# Reading a nanobody interface on the DNA repair protein RecO

The surface covered here combines greasy and aromatic side chains with acidic ones, on helices and the loops beside them, plus a little strand. It belongs to DNA repair protein RecO from Bacillaceae, and the chain shown may be one domain of it. The binder is a nanobody, which reaches this surface with its three variable loops, CDR1, CDR2 and CDR3.

Structures and verdicts alike are computed: a structure prediction model's view of the interface, not a laboratory assay, decides how each round ends.

Both chains are numbered sequentially from their first residue shown.

Target sequence: DPDILMNIYEMKMLNVLGLHPILNQCSVCGSTDGLFSFSIREGGFICHRCIGKDPYHYKLSPSSVKLLRLFYYFDLARLGNISVKQETKEELKQVITAYYEEYSGLYLKTKKFLQSMEKFRNQI

Starting binder sequence: QVQLQESGGGLVQAGGSLRLSCVASGRPFHLYIMVWFRQAPGKERKFVAAILGILTEYAESVKGRFTISRDNAKNTVHLQMNSLKPEDTAVYYCHSKRKITGESYWGKGTQVTVSS

In the starting model, two binder arginines face target acids: Arg27 pairs with Glu42, and Arg98 with Glu102. Between them, binder Leu31, Ile33, Leu52 and Ile54 supply greasy contacts. In CDR3, Lys99 and Ile100 run alongside target Glu101 and Glu102.

Each round tests its substitutions on the working design, the best version so far.

## Round 1: Leu52Ile

Binder Leu52, in CDR2, lies against target Leu19 and Tyr107. What happens when Leu52Ile keeps the greasy character but changes the branching?

Predicted affinity rises, and Ile52 joins the working design. The new side chain rests on target Ser104 and Gly105 instead. Since the two residues are equal in size and similarly greasy, the gain probably comes from shape.

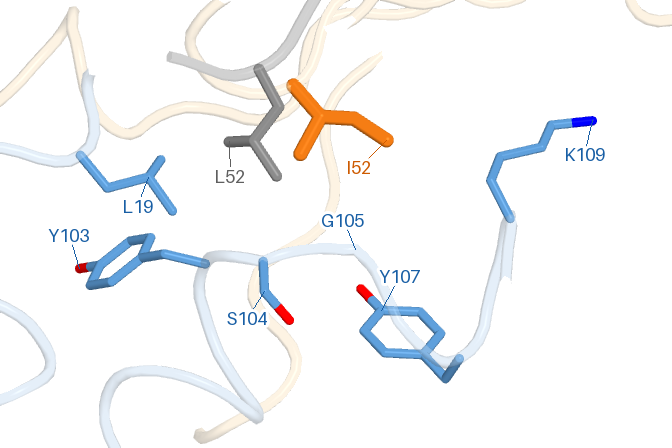
Leu52Ile in close-up, with the old side chain gray, the new one orange and target residues including Leu19, Ser104, Gly105 and Tyr107 blue. In every panel, a dashed line is a polar contact in that particular model; the text follows the consensus of the predictions, so the two can differ.

## Round 2: Ile54Val

Also in CDR2, binder Ile54 packs against target Leu17 and shares a backbone-to-backbone hydrogen bond with it. Does Ile54Val, which trims the side chain slightly, matter?

Computed binding stays about level, so Ile54 remains. Val54 keeps both the packing and the backbone bond, although the modelled pose shifts. A slightly smaller greasy residue seems able to do the same job here.

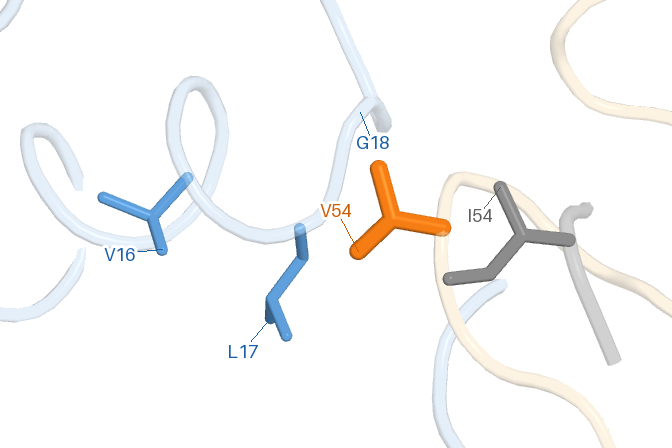
Ile54Val in close-up, with target Val16, Leu17 and Gly18.

## Round 3: Leu31Ser

Binder Leu31, in CDR1, sits among target Leu19, Tyr99 and Tyr103. What should follow from Leu31Ser, which puts a small polar group there?

The substitution is expected to hurt badly, and the working design keeps Leu31. The model finds no reliable placement for the variant, so its contacts can't be read. Serine probably offers too little greasy surface to this leucine and tyrosine cluster.

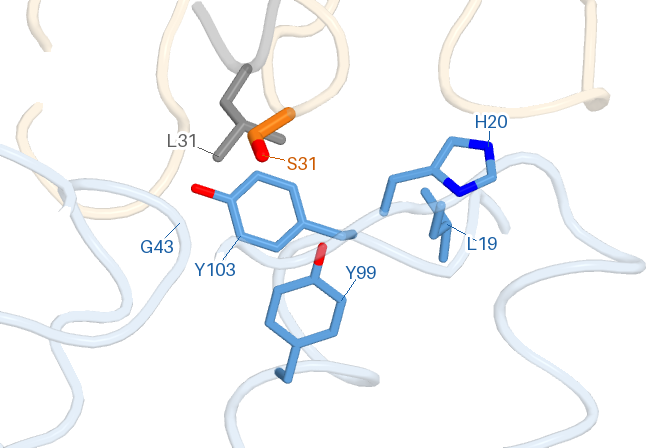
Leu31Ser in close-up, with target Leu19, His20, Gly43, Tyr99 and Tyr103.

## Round 4: Ala50Val + Lys99Asn + Ile100Tyr

Three substitutions arrive together. Binder Ala50, in CDR2, has no steady contact with the target. In CDR3, Lys99 packs on target Tyr107, Ile100 packs on Ile40 and Glu102, and both make backbone hydrogen bonds to Glu102. Is the set a good trade?

It scores above the working design, and all three changes are carried forward. Val50 still has no steady contact. Asn99 keeps its neighbors and adds a side-chain hydrogen bond to the backbone of target Glu101. Tyr100 turns to target Tyr56, packing on it and bonding to its backbone, while its own backbone still holds Glu102. Asparagine's polar side chain may suit the exposed backbone, but the round can't say which change brings the gain.

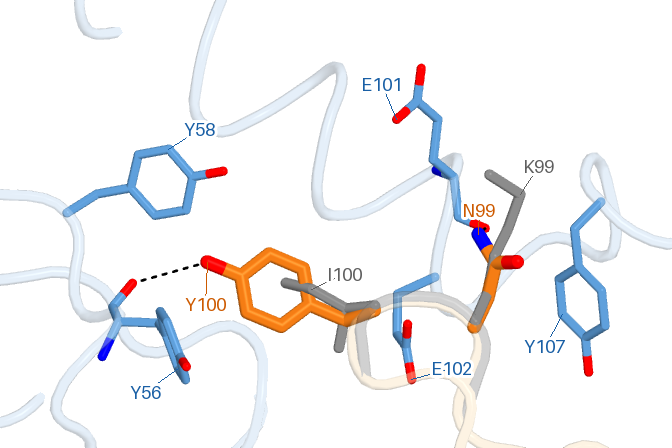
Lys99Asn and Ile100Tyr in close-up, with the old binder laid onto the new pose and target Tyr56, Glu101, Glu102 and Tyr107 among the residues drawn.

## Round 5: Ile33Trp

Binder Ile33, in CDR1, packs on target Tyr107. Would Ile33Trp, a much larger aromatic residue, grip better?

Predicted affinity falls sharply, and Ile33 stays. Trp33 moves onto target Gly105 and Leu108. Elsewhere, binder Ile52 loses Ser104, and the side chain of Asn99 swaps the backbone of Glu101 for that of Glu102; His30 gains packing on His20. The likely reason is bulk: tryptophan appears to disturb its neighbors more than it helps.

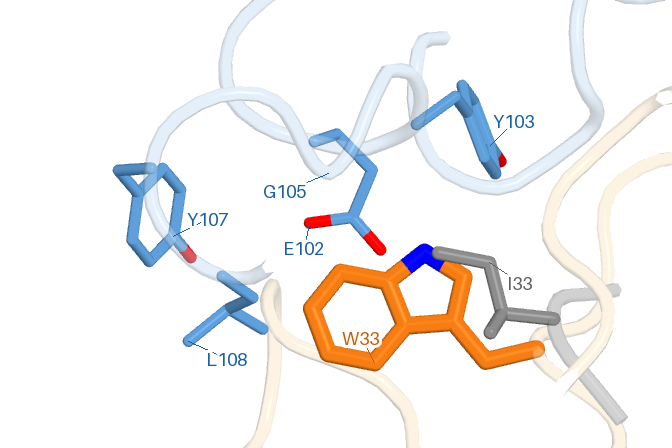
Ile33Trp in close-up, with target Glu102, Tyr103, Gly105, Tyr107 and Leu108.

## Round 6: Gly53Lys + Leu55Ile + Tyr100Trp

Binder Gly53 skims target Leu17, Gly18 and Leu19, and nearby Leu55 packs on Leu17. Tyr100 packs on Tyr56, bonds to its backbone, and makes a backbone hydrogen bond to Glu102. Can all three change at once?

The trio is expected to hurt badly, so none is kept. With no dependable pose, there are no new contacts to compare. Added bulk at positions 53 and 100 may be part of the trouble, but the blame can't be divided.

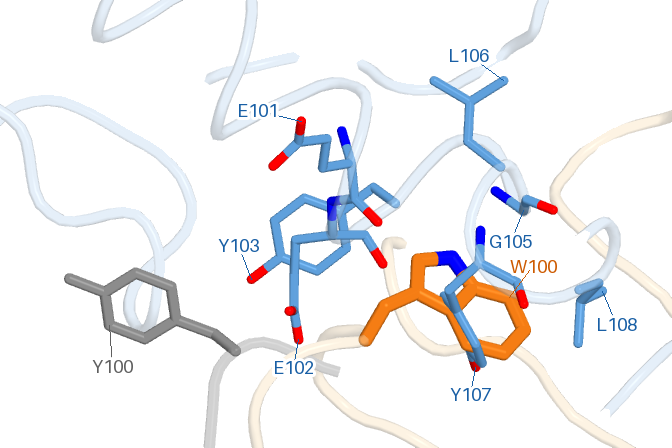
Tyr100Trp in close-up, laid onto the earlier design's pose, with target Glu101, Glu102, Tyr103 and Tyr107 among the residues drawn.

## Round 7: Ile52Leu + Tyr100Pro

Ile52Leu restores the starting residue at a position now packed on target Ser104. Tyr100Pro replaces the residue that touches Tyr56 and holds Glu102 through its backbone. How does the pair fare?

It scores far below the working design, which is unchanged. The model cannot settle the variant against the target. Proline has no backbone NH and bends the chain in its own way, so it may unsettle CDR3, though Ile52Leu could share the blame.

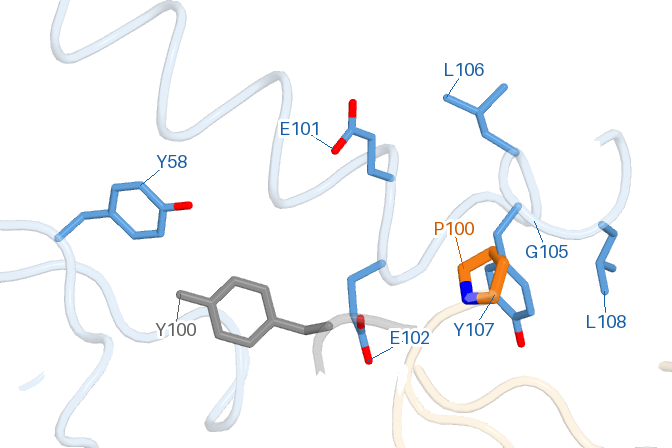
Tyr100Pro in close-up, laid onto the earlier design's pose, with target Tyr58, Glu101, Glu102 and Tyr107 among the residues drawn.

## Round 8: Arg27Ile + Leu31Ser + Asn99Ile

Binder Arg27 forms a salt bridge with target Glu42 and bonds to the backbone of Ser27. Leu31 packs on Leu19, Tyr99 and Tyr103. Asn99 bonds to the backbone of Glu101, holds Glu102 through its own backbone and packs on Tyr107. What if all three are replaced?

Computed binding goes down steeply, and the three originals stay. No trustworthy interface emerges. Leu31Ser alone already had a large predicted cost, so this round can't show how much the lost charge of Arg27 or polarity of Asn99 adds.

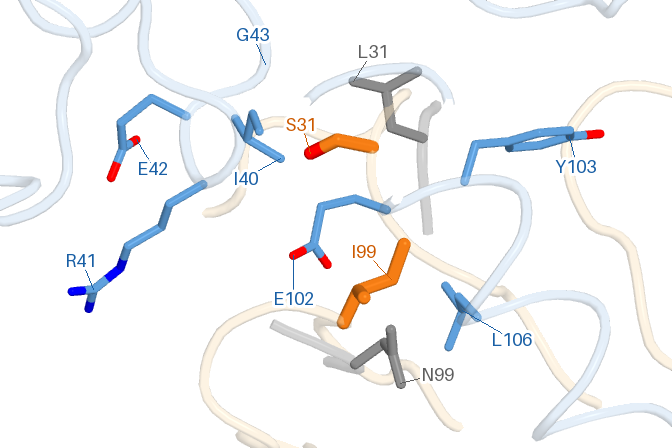
Leu31Ser and Asn99Ile in close-up, with target Arg41, Glu42, Gly43, Glu102 and Tyr103 among the residues drawn.

## Round 9: Ile33Tyr + Gly53His + Arg98His

Ile33 packs on target Tyr107, and Gly53 grazes the Leu17 to Leu19 stretch. Arg98 pairs with Glu102, and its side chain also bonds to Tyr103 and the backbone of Arg41. Do two aromatic rings and a gentler base serve as well?

They are expected to hurt badly, and nothing is adopted. The variant's position is too uncertain to interpret. Histidine usually carries less positive charge than arginine, which may weaken the pairing with Glu102, but three changes are entangled here.

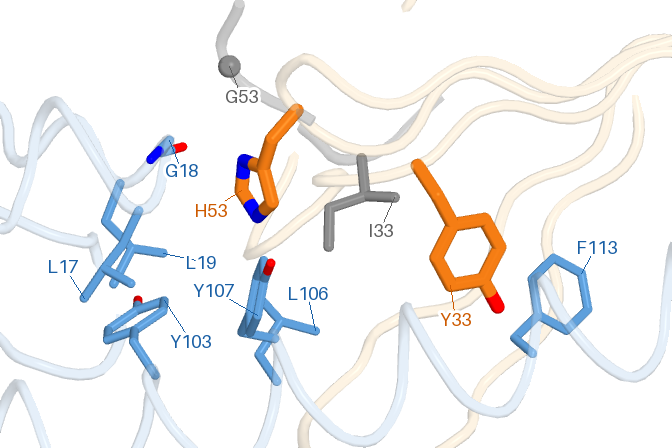
Ile33Tyr and Gly53His in close-up, with target Leu17, Gly18, Leu19, Tyr103 and Tyr107 among the residues drawn.

## Round 10: Ile33Leu + Gly53Lys + Ile54Trp

Here Ile33, on target Tyr107, becomes leucine; Gly53, close to Leu17, Gly18 and Leu19, becomes lysine; and Ile54, packed on Leu17 and bonded to its backbone, becomes tryptophan. Does CDR2 have room?

Predicted affinity falls by a large margin, so the working design stands. Again the model offers no firm placement. Crowding from two larger CDR2 side chains is a plausible cause, not an isolated one.

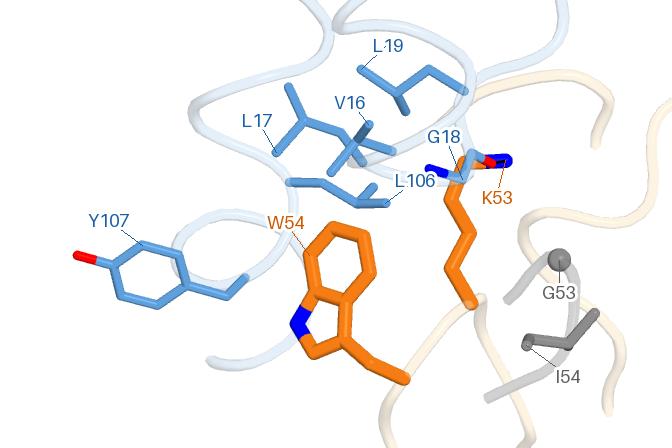
Gly53Lys and Ile54Trp in close-up, with target Val16, Leu17, Gly18, Leu19 and Tyr107 among the residues drawn.

## Round 11: Gly53Arg + Asn99Val + Tyr100Lys

Gly53 lies close to target Leu17, Gly18 and Leu19. Asn99 bonds to the backbone of Glu101 and packs on Tyr107; Tyr100 packs on Tyr56; and both hold Glu102 through their backbones. Could extra positive charge near these acids pay off?

The set scores far below the working design and is dropped. Its contacts cannot be read with any confidence. Valine can't replace asparagine's side-chain hydrogen bond, which may contribute, but the effects remain tangled.

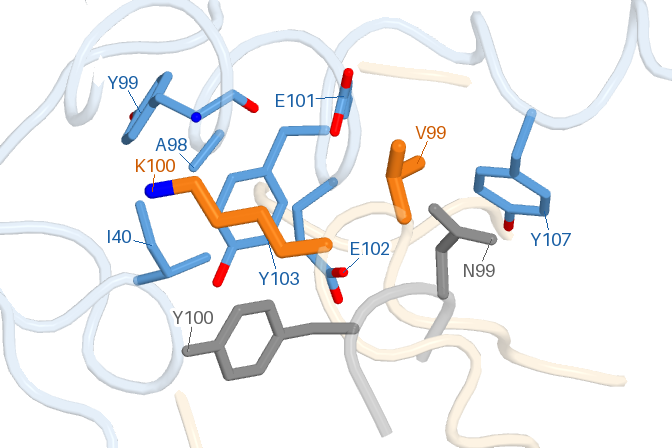
Asn99Val and Tyr100Lys in close-up, laid onto the earlier design's pose, with target Ile40, Glu101, Glu102 and Tyr107 among the residues drawn.

## Round 12: Pro28Thr + Ile52Leu + Asn99Ile

Binder Pro28, in CDR1, packs on target Glu42. Ile52 rests on Ser104, while Asn99 bonds to the backbone of Glu101, packs on Tyr107 and holds Glu102 through its backbone. Which way does this combination go?

Computed binding drops heavily, and the working design keeps all three residues. The predicted complex is not well defined. Loss of asparagine's polar side chain may matter, but no single substitution can be held responsible.

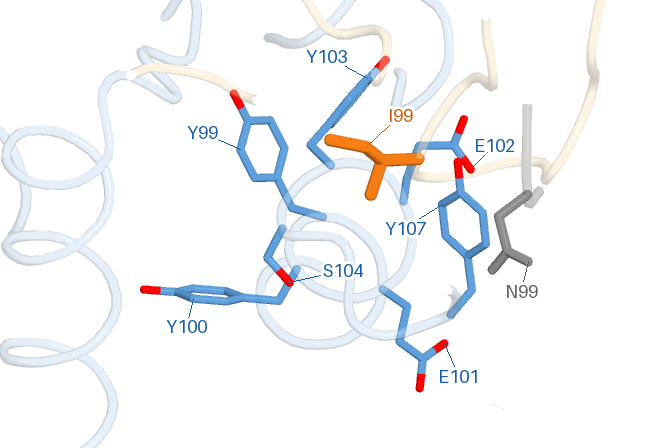
Asn99Ile in close-up, laid onto the earlier design's pose, with target Glu101, Glu102, Ser104 and Tyr107 among the residues drawn.

## Round 13: His30Asn + Tyr100Pro

The side chain of binder His30, in CDR1, bonds to the backbone of target His20. Tyr100 packs on Tyr56, bonds to its backbone and holds Glu102 through its own. Can asparagine and proline take over?

The pair is expected to hurt badly; neither change is kept. The model commits to no clear arrangement. Proline's missing backbone NH is again a possible cause, with the share due to His30Asn unknown.

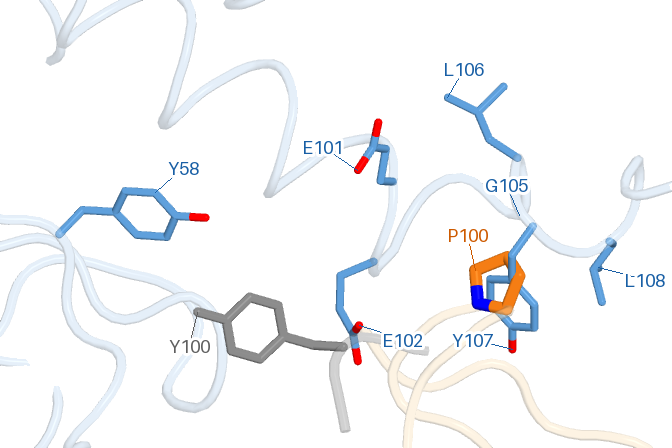
Tyr100Pro in close-up, laid onto the earlier design's pose, with target Tyr58, Glu101, Glu102 and Tyr107 among the residues drawn.

## Round 14: Pro28Ile + Tyr100Ile

Pro28 packs on target Glu42. Tyr100 has its contacts with Tyr56 and its backbone hydrogen bond to Glu102. What does isoleucine do at both places?

Predicted affinity rises, and both substitutions enter the working design. Ile28 still packs on Glu42. Ile100 leaves Tyr56 for Ile40 and Glu102, keeping the backbone bond, and His30 gains packing on His20. Greasy contact between Ile100 and Ile40 may help, but the two changes are not separated.

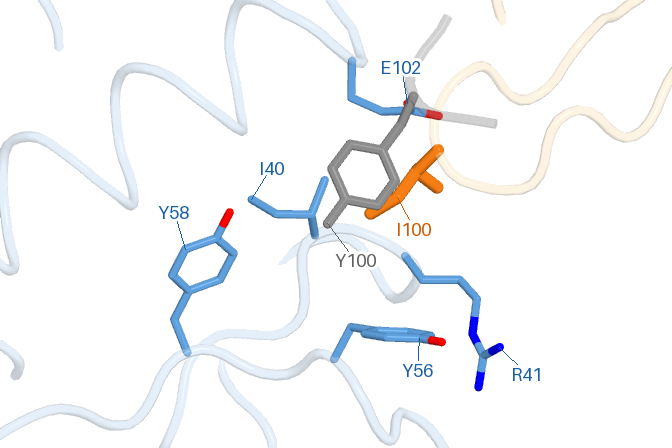
Tyr100Ile in close-up, with target Ile40, Arg41, Tyr56, Tyr58 and Glu102.

## Round 15: Ile28Gln

Ile28 now packs on target Glu42. Would Ile28Gln, with a polar side chain, suit an acidic neighbor better?

It scores below the working design, a plain loss, and Ile28 stays. Gln28 leaves Glu42 and packs on target Ile22. A polar group against a greasy one is probably a poorer match.

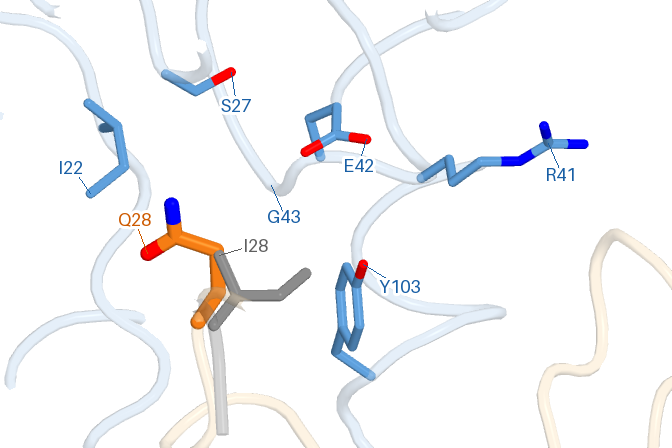
Ile28Gln in close-up, with target Ile22, Ser27, Arg41 and Glu42 among the residues drawn.

## Round 16: Leu31Trp

Leu31 now touches target Leu19, Gly43, Tyr99 and Tyr103. Does Leu31Trp, greasy but far larger, exploit that pocket?

Computed binding goes down sharply, and Leu31 is retained. No reliable pose remains to inspect. Tryptophan is probably too big for a space that leucine fills.

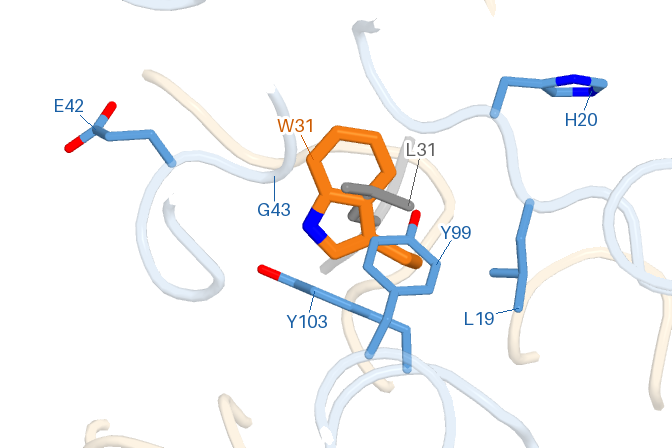
Leu31Trp in close-up, with target Leu19, Gly43, Tyr99 and Tyr103 among the residues drawn.

## Round 17: Gly53Val

Gly53 comes near target Leu17, Gly18 and Leu19 without really pressing on them. Could Gly53Val turn that nearness into useful packing?

The substitution is expected to hurt badly, so glycine stays. Val53 does pack on Gly18 and Leu19, but the pose shifts: Ile52 loses Ser104, Ile54 loses its backbone bond to Leu17, and Leu55 loses its packing there. Even a modest side chain seems to push CDR2 out of place.

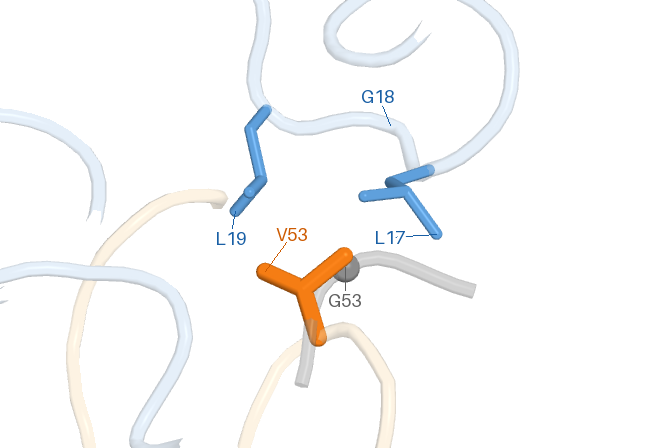
Gly53Val in close-up, with target Leu17, Gly18 and Leu19.

## Round 18: Ile54Arg

Ile54 packs on target Leu17 and shares a backbone bond with it. What does the long, charged side chain of Ile54Arg add?

Predicted affinity is essentially unchanged, and Ile54 stays. Arg54 keeps the old contacts, packs on Gly18 and bonds to the backbone of Asn15 and Val16. The contacts do not explain why these additions bring no gain.

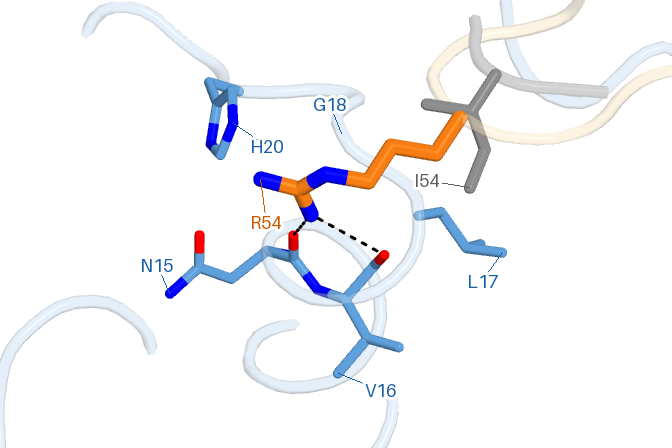
Ile54Arg in close-up, with target Asn15, Val16, Leu17, Gly18 and His20.

## Round 19: Leu31Pro + Arg98Gln + Ile100Val

Leu31 fills the space by target Leu19, Gly43, Tyr99 and Tyr103. Arg98 pairs with Glu102 and bonds to Tyr103 and the backbone of Arg41. Ile100 packs on Ile40 and Glu102, with a backbone bond to the latter. Can these three be exchanged together?

The set scores far below the working design, which is unchanged. The model gives no usable placement. Glutamine lacks the charge to pair with Glu102, a likely handicap, but the separate costs are unknown.

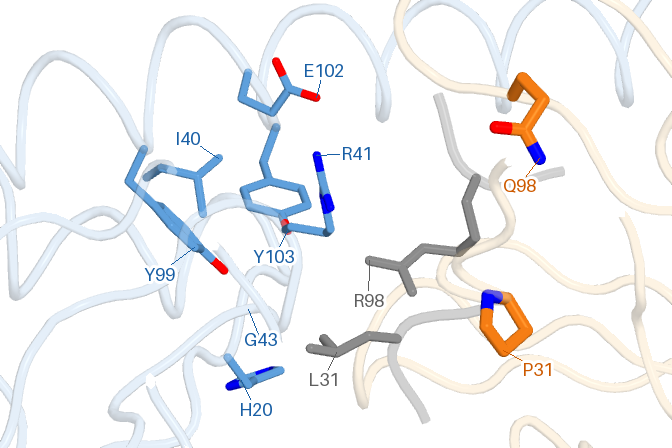
Leu31Pro and Arg98Gln in close-up, with target Ile40, Gly43, Tyr99, Glu102 and Tyr103 among the residues drawn.

## The design that stands

The best design is the one set in round 14. It differs from the start by Pro28Ile, Ala50Val, Leu52Ile and Lys99Asn; position 100 is isoleucine again. Its predicted affinity is far above the start's, though confidence in the modelled interface is only moderate.

Final binder sequence: QVQLQESGGGLVQAGGSLRLSCVASGRIFHLYIMVWFRQAPGKERKFVAVIIGILTEYAESVKGRFTISRDNAKNTVHLQMNSLKPEDTAVYYCHSKRNITGESYWGKGTQVTVSS

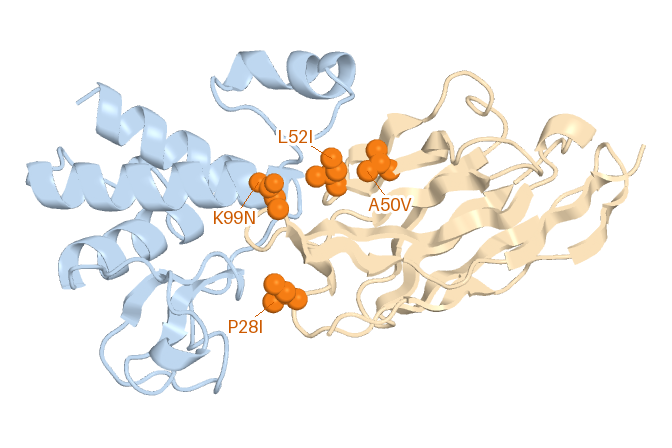
The whole final complex, with the target pale blue, the binder pale orange and the side chains that differ from the start as orange spheres.

## What this target wants from a binder

The predictions favor a medium-sized greasy residue at binder position 31, facing target Leu19, Tyr99 and Tyr103: serine and tryptophan each fail alone. Position 33, beside Tyr107, favors isoleucine over tryptophan; tyrosine and leucine were tried only in losing combinations. At position 52, isoleucine beats leucine in the one direct test.

Glycine at position 53 looks important, since valine alone is costly and every larger residue tried there sits in a losing set. Position 54 is more tolerant: valine and arginine both match isoleucine, while tryptophan was tested only in company. At position 28, isoleucine is favored over glutamine.

Other lessons are less certain. Arg27 and Arg98 pair with target Glu42 and Glu102, so keeping their positive charge is sensible, though neither was tested alone. Asn99 and Ile100 belong to the best design, but their individual contributions are unresolved. Proline at position 100 appears only in losing pairs.

Overall, the predictions favor compact greasy side chains in the center, arginines facing the acids and a slim CDR2 turn. They advise against bulk at positions 31, 33 and 53, and against assuming that an extra contact always brings a gain.